# Shaping a nanobody against a DUF2190 protein

Our target is a DUF2190 domain-containing protein from Burkholderiales. The site is a surface of strands and loops offering hydrophobic side chains and exposed backbone.

Target sequence: MGISSLFRGRVAEAAIAAHLILKGGVGAMSCVVAAAATDKLLGTSDELDHVTGEMVDMSVSPIASVRLGGTVVAGDPLTSDANGKAIATTTTGNRIIGFAEVGGVLNDVITYLRAPGVI

Starting nanobody: QWQLVESGGGLVQAGGSLRLSCTASGFTFSINVRGWYRQTAGNEREWVALILSSGLIFYADSVKGRFTISRDNAKNTVYLQMNSLKPEDTAVYYCTALVRRGKRSAGVYWGQGTPVTVSS

Predicted complex (target, then binder):
């Protein structure tokens, strides 16, 4: 059974590299790269780099992609590091984007099961 | 062959309650994450509630405090107790399983879906 991808556009308030975790910006329907596990994590950017003012496609599909900020194993809950990369977390109170579908190491792009929320 | 079989959906008045069930069978690997997604027409499936094999539980912000996920390991079944239902909860609810097949290998599986309609 295949899963199709769907995206929602948001205006970049700063430069946004591919496959990074996003949080909302100051403006309506805007975004910036997330910088902390306590940010309200919206999702991840697409495969293209974007500059300020460009429309960024943020995946809202159940399966999405993210660049890793460290080693993870399949099933790990994922939060943001300071650079918007995904790291494993078990810390109560952290926001998560979801759960790693596959394992990986620093700077790998992996798929994850999208489940934005609080651990 | 694996199966995820949902039940418990239906029509309910706003403010009411429903309990969904999902029984898993035929998986040859351990299931790491189980739970529920929901889908409205024209939108992607969105998560609702998930429970890890460790017992850690996660809820979407929109349902926190109203929905409770639980499990019965002897029956290989997870439940979603939905209280204080709102018309916005109207959707097809899908049982979900993330099955870890190895350290770097997993798969996501979906049930057929059970419709829930909340009338105002």
């Amino acid at each position: 059974m295949g899963i199709s991808s769907l995206f929602r556009g948001r205006v970049a308030e700063a430069a946004i590299a591919a496959h990074l975790i996003l949080k909302g910006g100051v403006g309506a329907m805007s975004c910036v790269v997330a910088a902390a596990a306590t940010d309200k994590l919206l999702g991840t950017s697409d495969e293209l780099d974007h500059v300020t003012g460009e429309m960024v496609d943020m995946s809202v599909s159940p399966i999405a992609s993210v660049r890793l900020g460290g080693t993870v194993v399949a099933g790990d809950p994922l939060t943001s590091d300071a650079n918007g990369k995904a790291i494993a977390t078990t810390t109560t109170g952290n926001r998560i984007i979801g759960f790693a579908e596959v394992g990986g190491v620093l700077n790998d792009v992996i798929t994850y099961l999208r489940a934005p929320g609080v651990i | 062959q694996w199966q995820l079989v949902e039940s418990g959906g239906g029509l309910v008045q706003a403010g009411g309650s429903l309990r969904l069930s999902c029984t898993a069978s035929g998986f040859t690997f351990s299931i790491n994450v189980r739970g529920w997604y929901r889908q409205t027409a024209g939108n992607e499936r969105e998560w609702v509630a998930l429970i890890l094999s460790s017992g850690l539980i996660f809820y979407a912000d929109s349902v926190k405090g109203r929905f409770t996920i639980s499990r019965d390991n002897a029956k290989n079944t997870v439940y979603l107790q939905m209280n204080s239902l709102k018309p916005e909860d109207t959707a097809v609810y899908y049982c979900t399983a993330l099955v870890r097949r190895g350290k770097r290998s997993a798969g996501v599986y979906w049930g057929q879906g059970t419709p829930v309609t909340v009338s105002s």

Each chain is numbered sequentially, without an antibody numbering scheme. Initially, the binder's CDR1 and CDR2 loops gather around target Phe99, CDR3 reaches target Ala74 and Leu113, and the framework covers target Pro62 and Pro116. Every structure and outcome here comes from computation rather than measurement. Each trial modifies the baseline, the best design so far.

## Trial 1

A colleague expects weaker binding with tyrosine in place of Ala106 in the binder's CDR3. Do you agree?

Prediction: Yes, binding weakens. Alanine only grazes target Ala74 and Glu101, and tyrosine leaves no reliable pose. The ring may need more room than this spot offers.

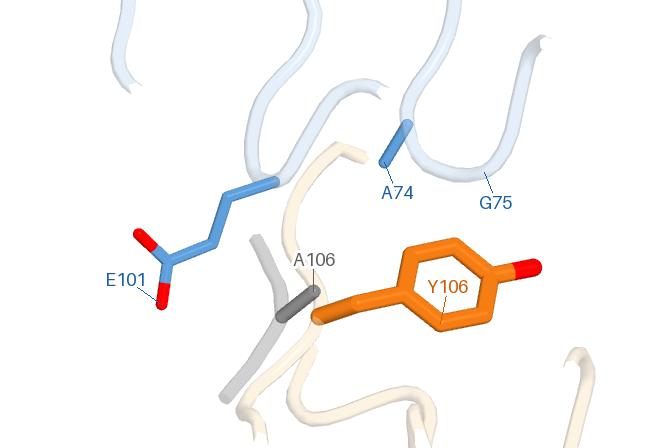
Tyrosine in place of Ala106 near target Ala74, Gly75 and Glu101, with the old side chain gray, the new one orange and target residues blue. Here and below, any dashes link polar atoms that lie close in one sampled model; the text counts only contacts that most of the models share.

## Trial 2

Which way does binding move with histidine in place of Leu50 in CDR2?

Prediction: It stays flat. Histidine keeps leucine's contact with target Phe99 and adds target Leu113, while binder Phe58 reaches target Pro77. Extra contacts need not bring a benefit, and leucine stays.

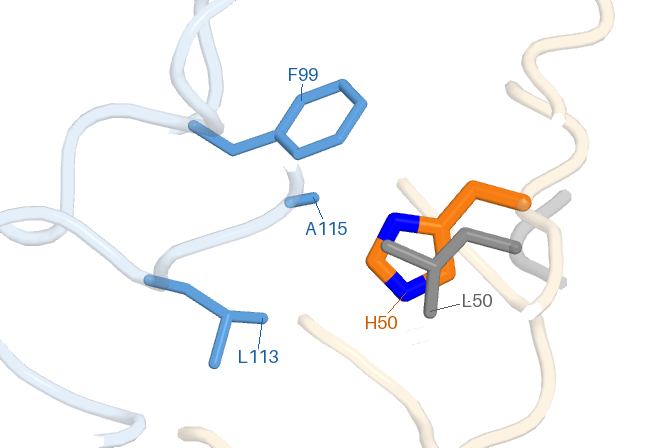
Histidine in place of Leu50, with target Phe99, Leu113 and Ala115.

## Trial 3

True or false: arginine in place of Leu52 in CDR2 changes binding very little?

Prediction: True. Leucine rests against target Phe99, whereas arginine forms a salt bridge with target Asp76, a hydrogen bond to the Gly75 backbone and a contact with Pro77. The polar gains may simply offset the lost hydrophobic packing, and the baseline stands.

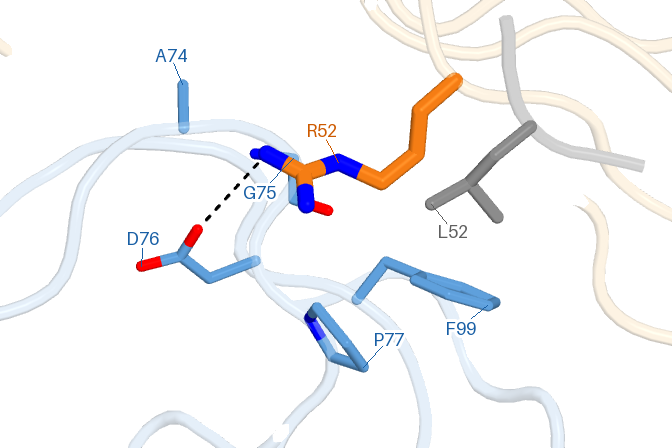
Arginine in place of Leu52, with target Gly75, Asp76, Pro77 and Phe99.

## Trial 4

Should we expect poorer binding with glutamate in place of Arg104 and threonine in place of Ser105, both in CDR3?

Prediction: No, binding is comparable. Arginine's packing against target Gly104 gives way to glutamate brushing target Val102, and threonine loses serine's faint touch on target Ala74 and Glu101. Neither original side chain seems essential, though both stay.

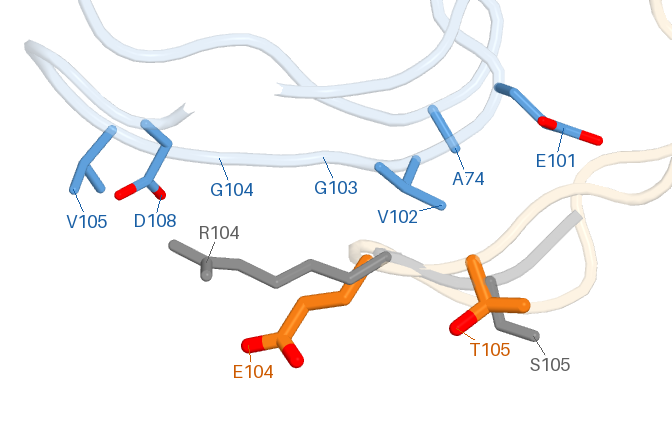
Glutamate and threonine in place of Arg104 and Ser105, with target Ala74, Glu101, Val102 and Gly104.

## Trial 5

Where does binding go with tyrosine in place of Phe58 in CDR2 and leucine in place of Val108 in CDR3?

Prediction: Downward. Phenylalanine lies against target Ile96, Phe99 and Ile119, and valine against target Ile63 and Leu113. The variant cannot be placed confidently. Both substitutions add bulk at hydrophobic contacts, so either might cause crowding.

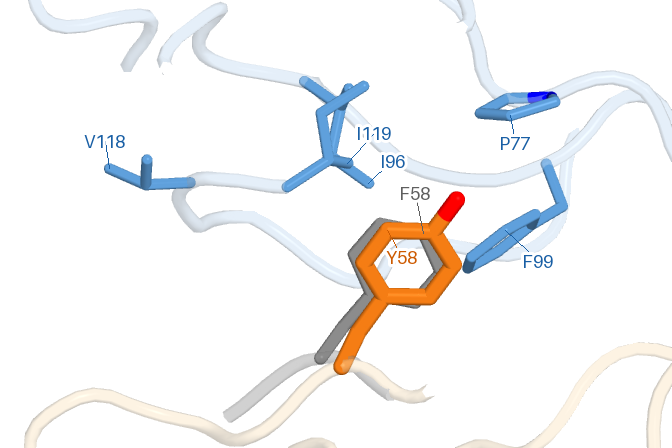
Tyrosine in place of Phe58, with target Ile96, Phe99 and Ile119.

## Trial 6

True or false: isoleucine in place of Gly102 in CDR3 makes little difference to binding?

Prediction: True. Glycine skims target Ala74, and isoleucine finds no lasting partner. Binder Arg100 and Lys103 lose contacts with that alanine at no evident cost. The baseline is unchanged.

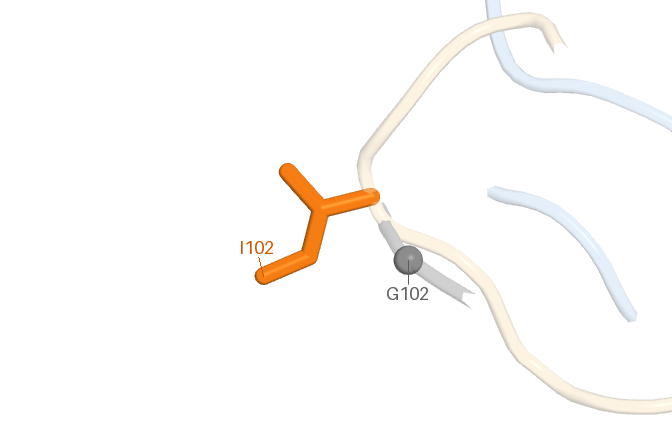
Isoleucine in place of Gly102, with no target residue near enough to draw.

## Trial 7

My colleague expects leucine in place of Phe58 in CDR2 to weaken binding. Is that so?

Prediction: No, binding is far stronger. Leucine keeps the contacts with target Ile96 and Ile119 and gives up the one with Phe99. A smaller aliphatic side chain plausibly fits this hydrophobic patch better than a rigid ring. Leu58 joins the baseline.

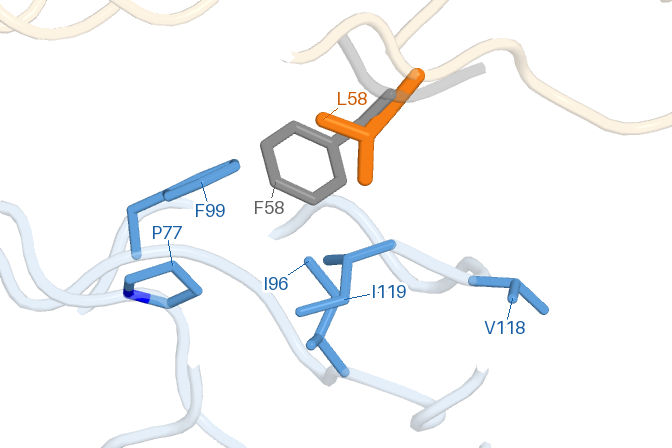
Leucine in place of Phe58, with target Ile96, Phe99 and Ile119.

## Trial 8

Which direction does binding take with lysine in place of Arg101 and alanine in place of Lys103 in CDR3?

Prediction: Neither; it holds level. Binder position 101 has no stable contact either way. Alanine loses lysine's packing against target Val73 but keeps the backbone hydrogen bond with target Ala74, which needs no long side chain. Neither substitution is kept.

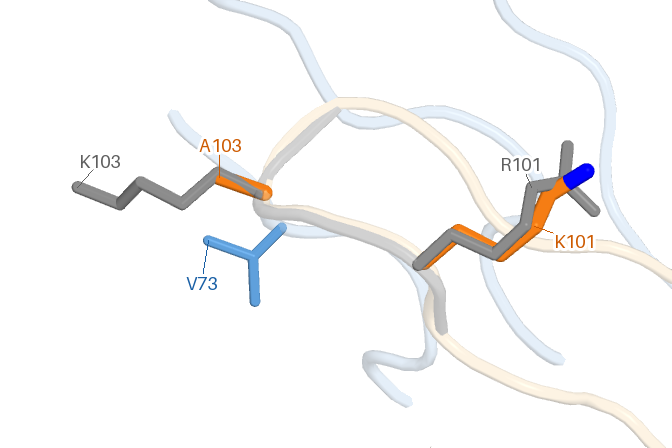
Lysine and alanine in place of Arg101 and Lys103, with target Val73.

## Trial 9

True or false: asparagine in place of Ala106 in CDR3 leaves binding much as it is?

Prediction: False; binding deteriorates. In the current baseline, alanine sits against target Glu101 and shares a backbone hydrogen bond with it. Asparagine loses that bond, and binder Lys103 loses its bond to target Ala74. The larger side chain may push the loop out of register.

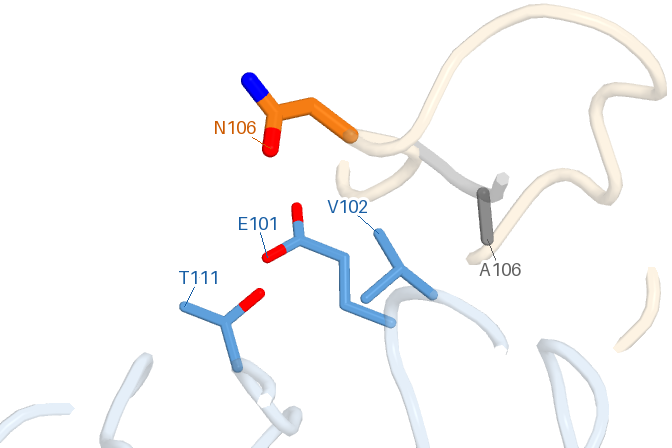
Asparagine in place of Ala106, with target Glu101, Val102 and Thr111 and the old binder overlaid on the new pose.

## Trial 10

Would you expect weaker binding with tyrosine in place of both Arg104 and Ala106 in CDR3?

Prediction: Yes, far weaker. The original residues make backbone hydrogen bonds with target Gly103 and Glu101, respectively, and the variant has no dependable pose. Trial 1 makes Tyr106 a suspect, although Tyr104 may contribute.

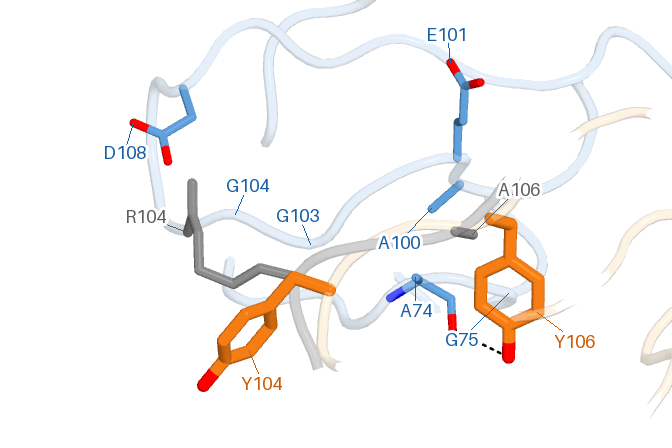
Tyrosines in place of Arg104 and Ala106, with target Ala74, Glu101 and Gly103.

## Trial 11

How does binding move with tryptophan in place of Val33 in CDR1?

Prediction: Sharply downward. Valine nestles against target Phe99, while tryptophan yields no trustworthy placement. Its double ring probably cannot fit the space valine fills.

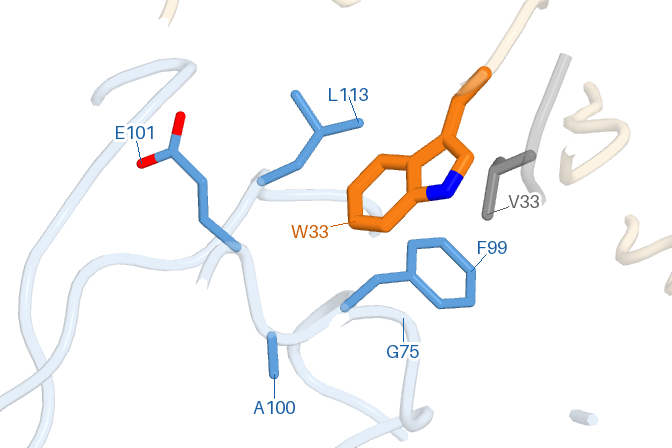
Tryptophan in place of Val33, with target Gly75, Phe99 and Leu113.

## Trial 12

True or false: binding hardly changes with glycine in place of Arg104 and valine in place of Ala106 in CDR3?

Prediction: False; it weakens. Both positions keep their backbone bonds, and valine adds packing against target Ala74, but binder Arg100 and Lys103 lose contacts with that residue. Valine may displace them, or glycine may loosen the loop.

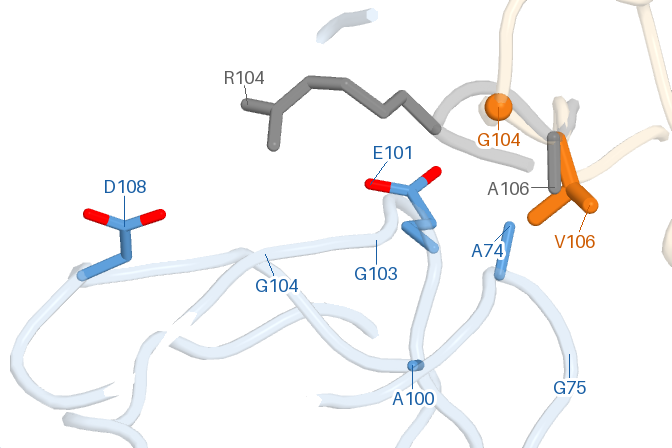
Glycine and valine in place of Arg104 and Ala106, with target Ala74, Glu101 and Gly103.

## Trial 13

A colleague predicts poorer binding with isoleucine in place of Leu98 and serine in place of Arg104 in CDR3. What is your view?

Prediction: Binding is indeed much poorer. Isoleucine still meets target Leu113, and serine keeps the backbone bond with target Gly103. Binder Leu58 loses target Ile96, but the contacts hardly explain so large a drop.

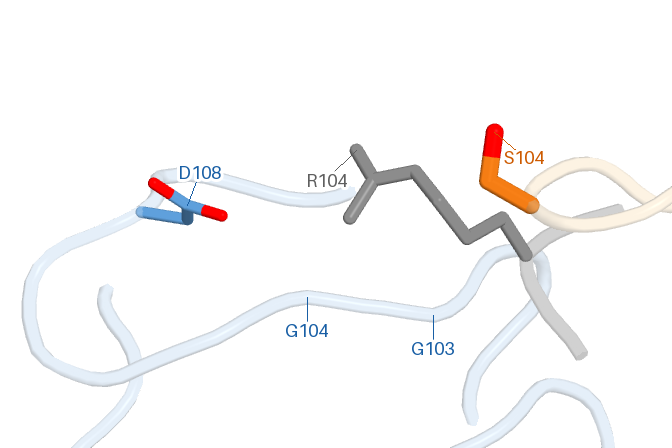
Serine in place of Arg104, with target Gly103, Gly104 and Asp108.

## Trial 14

Which way does binding go with serine in place of binder Arg104 alone?

Prediction: Nowhere; it stays flat. The backbone bond with target Gly103 survives, and the baseline stands. This points to Ile98 as the problem in trial 13, perhaps because it branches so close to the backbone.

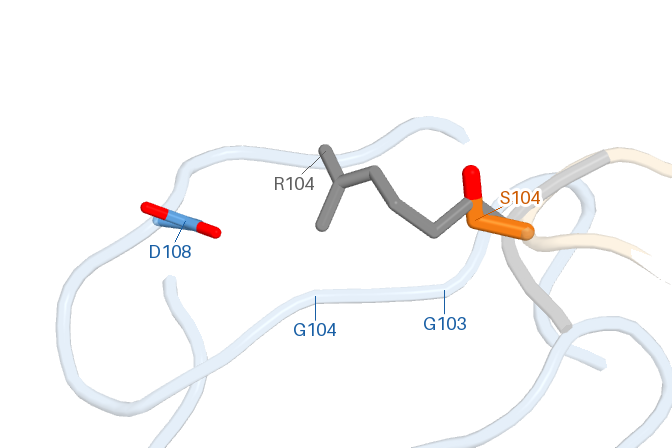
Serine in place of Arg104, with target Gly103, Gly104 and Asp108.

## Trial 15

True or false: threonine in place of Asn32 in CDR1, with asparagine in place of Gly107 in CDR3, scarcely affects binding?

Prediction: False; binding improves. Neither original residue holds a steady contact. Afterward, threonine just grazes target Gly75 and asparagine has no partner, so the contacts do not explain the gain. Both enter the baseline, and neither can be credited alone.

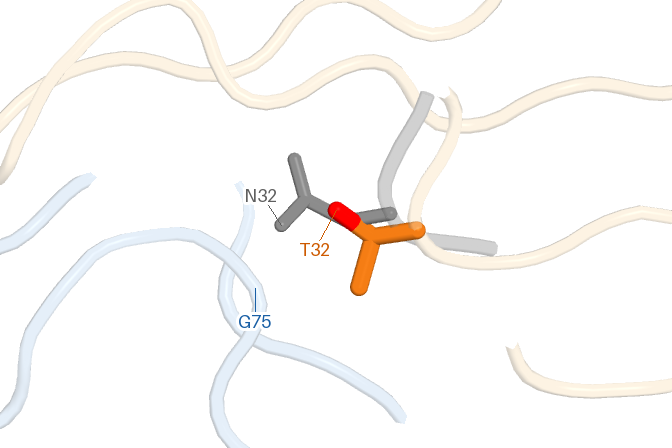
Threonine in place of Asn32, with target Gly75.

## Trial 16

Is binding expected to suffer with phenylalanine in place of both Leu58 in CDR2 and Arg104 in CDR3?

Prediction: Yes, greatly. Binder Phe58 regains target Phe99, and binder Phe104 keeps its backbone bond while lying against target Gly103 and Gly104. Trial 7 suggests that restoring the ring at 58 is costly, though the two effects are not separated here.

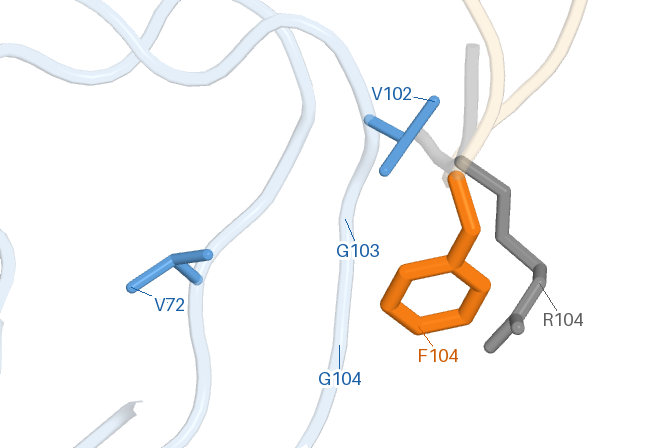
Phenylalanine in place of Arg104, with target Val72, Gly103 and Gly104.

## Trial 17

Where does binding move with lysine in place of Leu56 in CDR2 and glycine in place of Ala106 in CDR3?

Prediction: Upward. Lysine's long chain preserves leucine's contact with target Ile119 and adds a hydrogen bond to target Thr92. Glycine gives up alanine's backbone bond and packing with target Glu101. Meanwhile, binder Leu58 trades target Ile96 for Phe99, and binder Leu98 trades target Leu113 for Glu101. The new bond, a resettled loop or both could help, and both substitutions are carried forward.

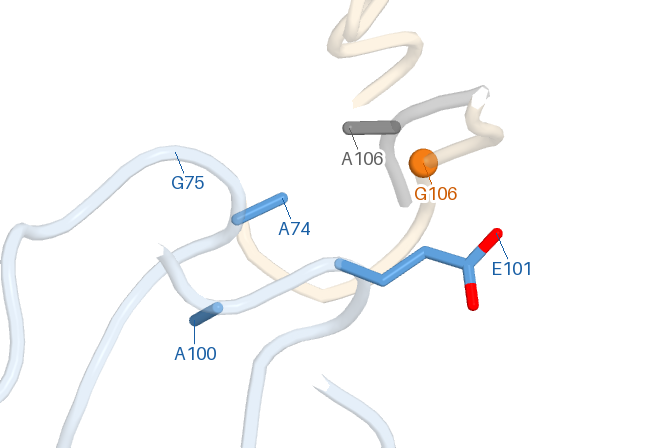
Glycine in place of Ala106, with target Ala74, Gly75 and Glu101.

## Trial 18

True or false: alanine in place of Lys103 in CDR3, by itself, changes binding very little?

Prediction: True. As in trial 8, packing against target Val73 disappears while the backbone bond with target Ala74 persists. The lysine side chain seems dispensable, but it stays.

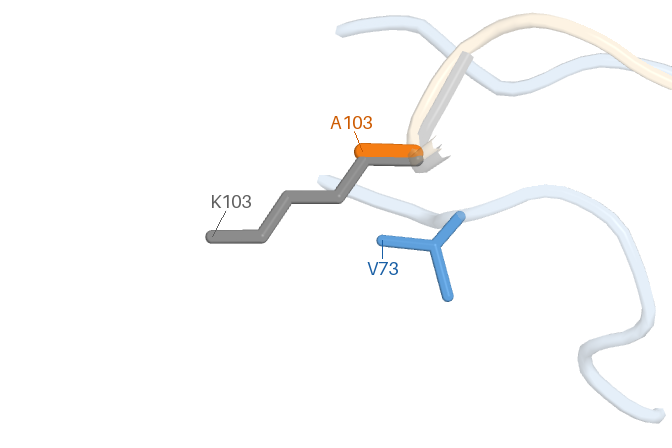
Alanine in place of Lys103, with target Val73.

## Trial 19

My colleague expects weaker binding with leucine in place of Lys103 and lysine in place of Gly106 in CDR3. Do you?

Prediction: Binding is much weaker. Leucine loses hold of target Val73 and Ala74, and the new lysine, like glycine, only brushes target Glu101. Binder Asn107 gains hydrogen bonds to that glutamate, but binder Arg104 leaves target Gly103. The loop appears to shift, possibly to accommodate bulk at 106.

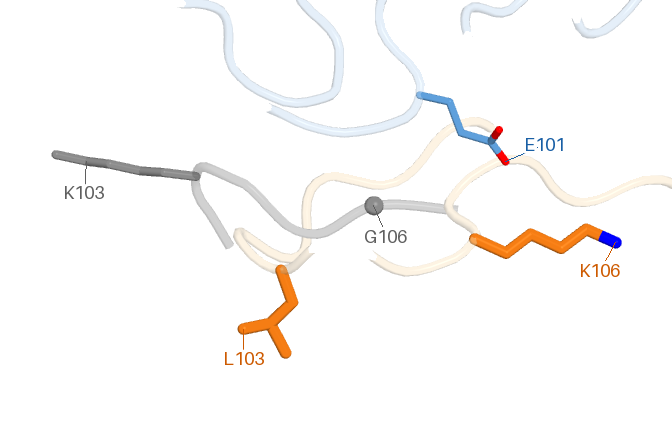
Leucine and lysine in place of Lys103 and Gly106, with target Glu101 and the old binder overlaid on the new pose.

## What this target wants

The best design comes from trial 17 and is predicted to bind far better than the start. It carries forward Thr32, Lys56, Leu58, Gly106 and Asn107.

Final nanobody: QWQLVESGGGLVQAGGSLRLSCTASGFTFSITVRGWYRQTAGNEREWVALILSSGKILYADSVKGRFTISRDNAKNTVYLQMNSLKPEDTAVYYCTALVRRGKRSGNVYWGQGTPVTVSS

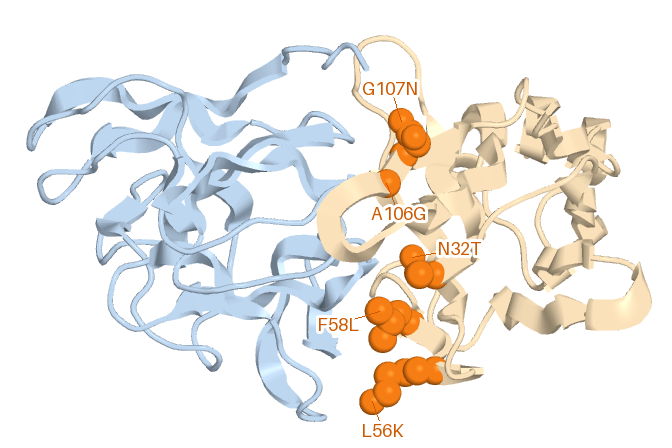
The final complex, with the target pale blue, the binder pale orange and side chains that differ from the start as orange spheres.

The predictions favor moderately sized hydrophobic side chains around target Phe99 and Ile119, notably binder Val33 and Leu58, the latter giving the clearest single gain. Nearby binder positions 50 and 52 tolerate histidine and arginine, respectively. Binder Leu98 and Val108 cover the region of target Glu101 and Leu113. Framework Tyr37, Glu44, Trp47 and Trp110 supply much of the remaining modelled interface, though no trial tests them.

In CDR3, the predictions favor backbone hydrogen bonds with target Ala74 and Gly103, with some latitude in the side chains at binder positions 103 and 104, and a tiny residue at 106. Lys56 with Gly106, and Thr32 with Asn107, are supported only as pairs. The predictions argue against tryptophan at binder position 33, an aromatic ring at 58, isoleucine at 98 and side chains larger than alanine at 106.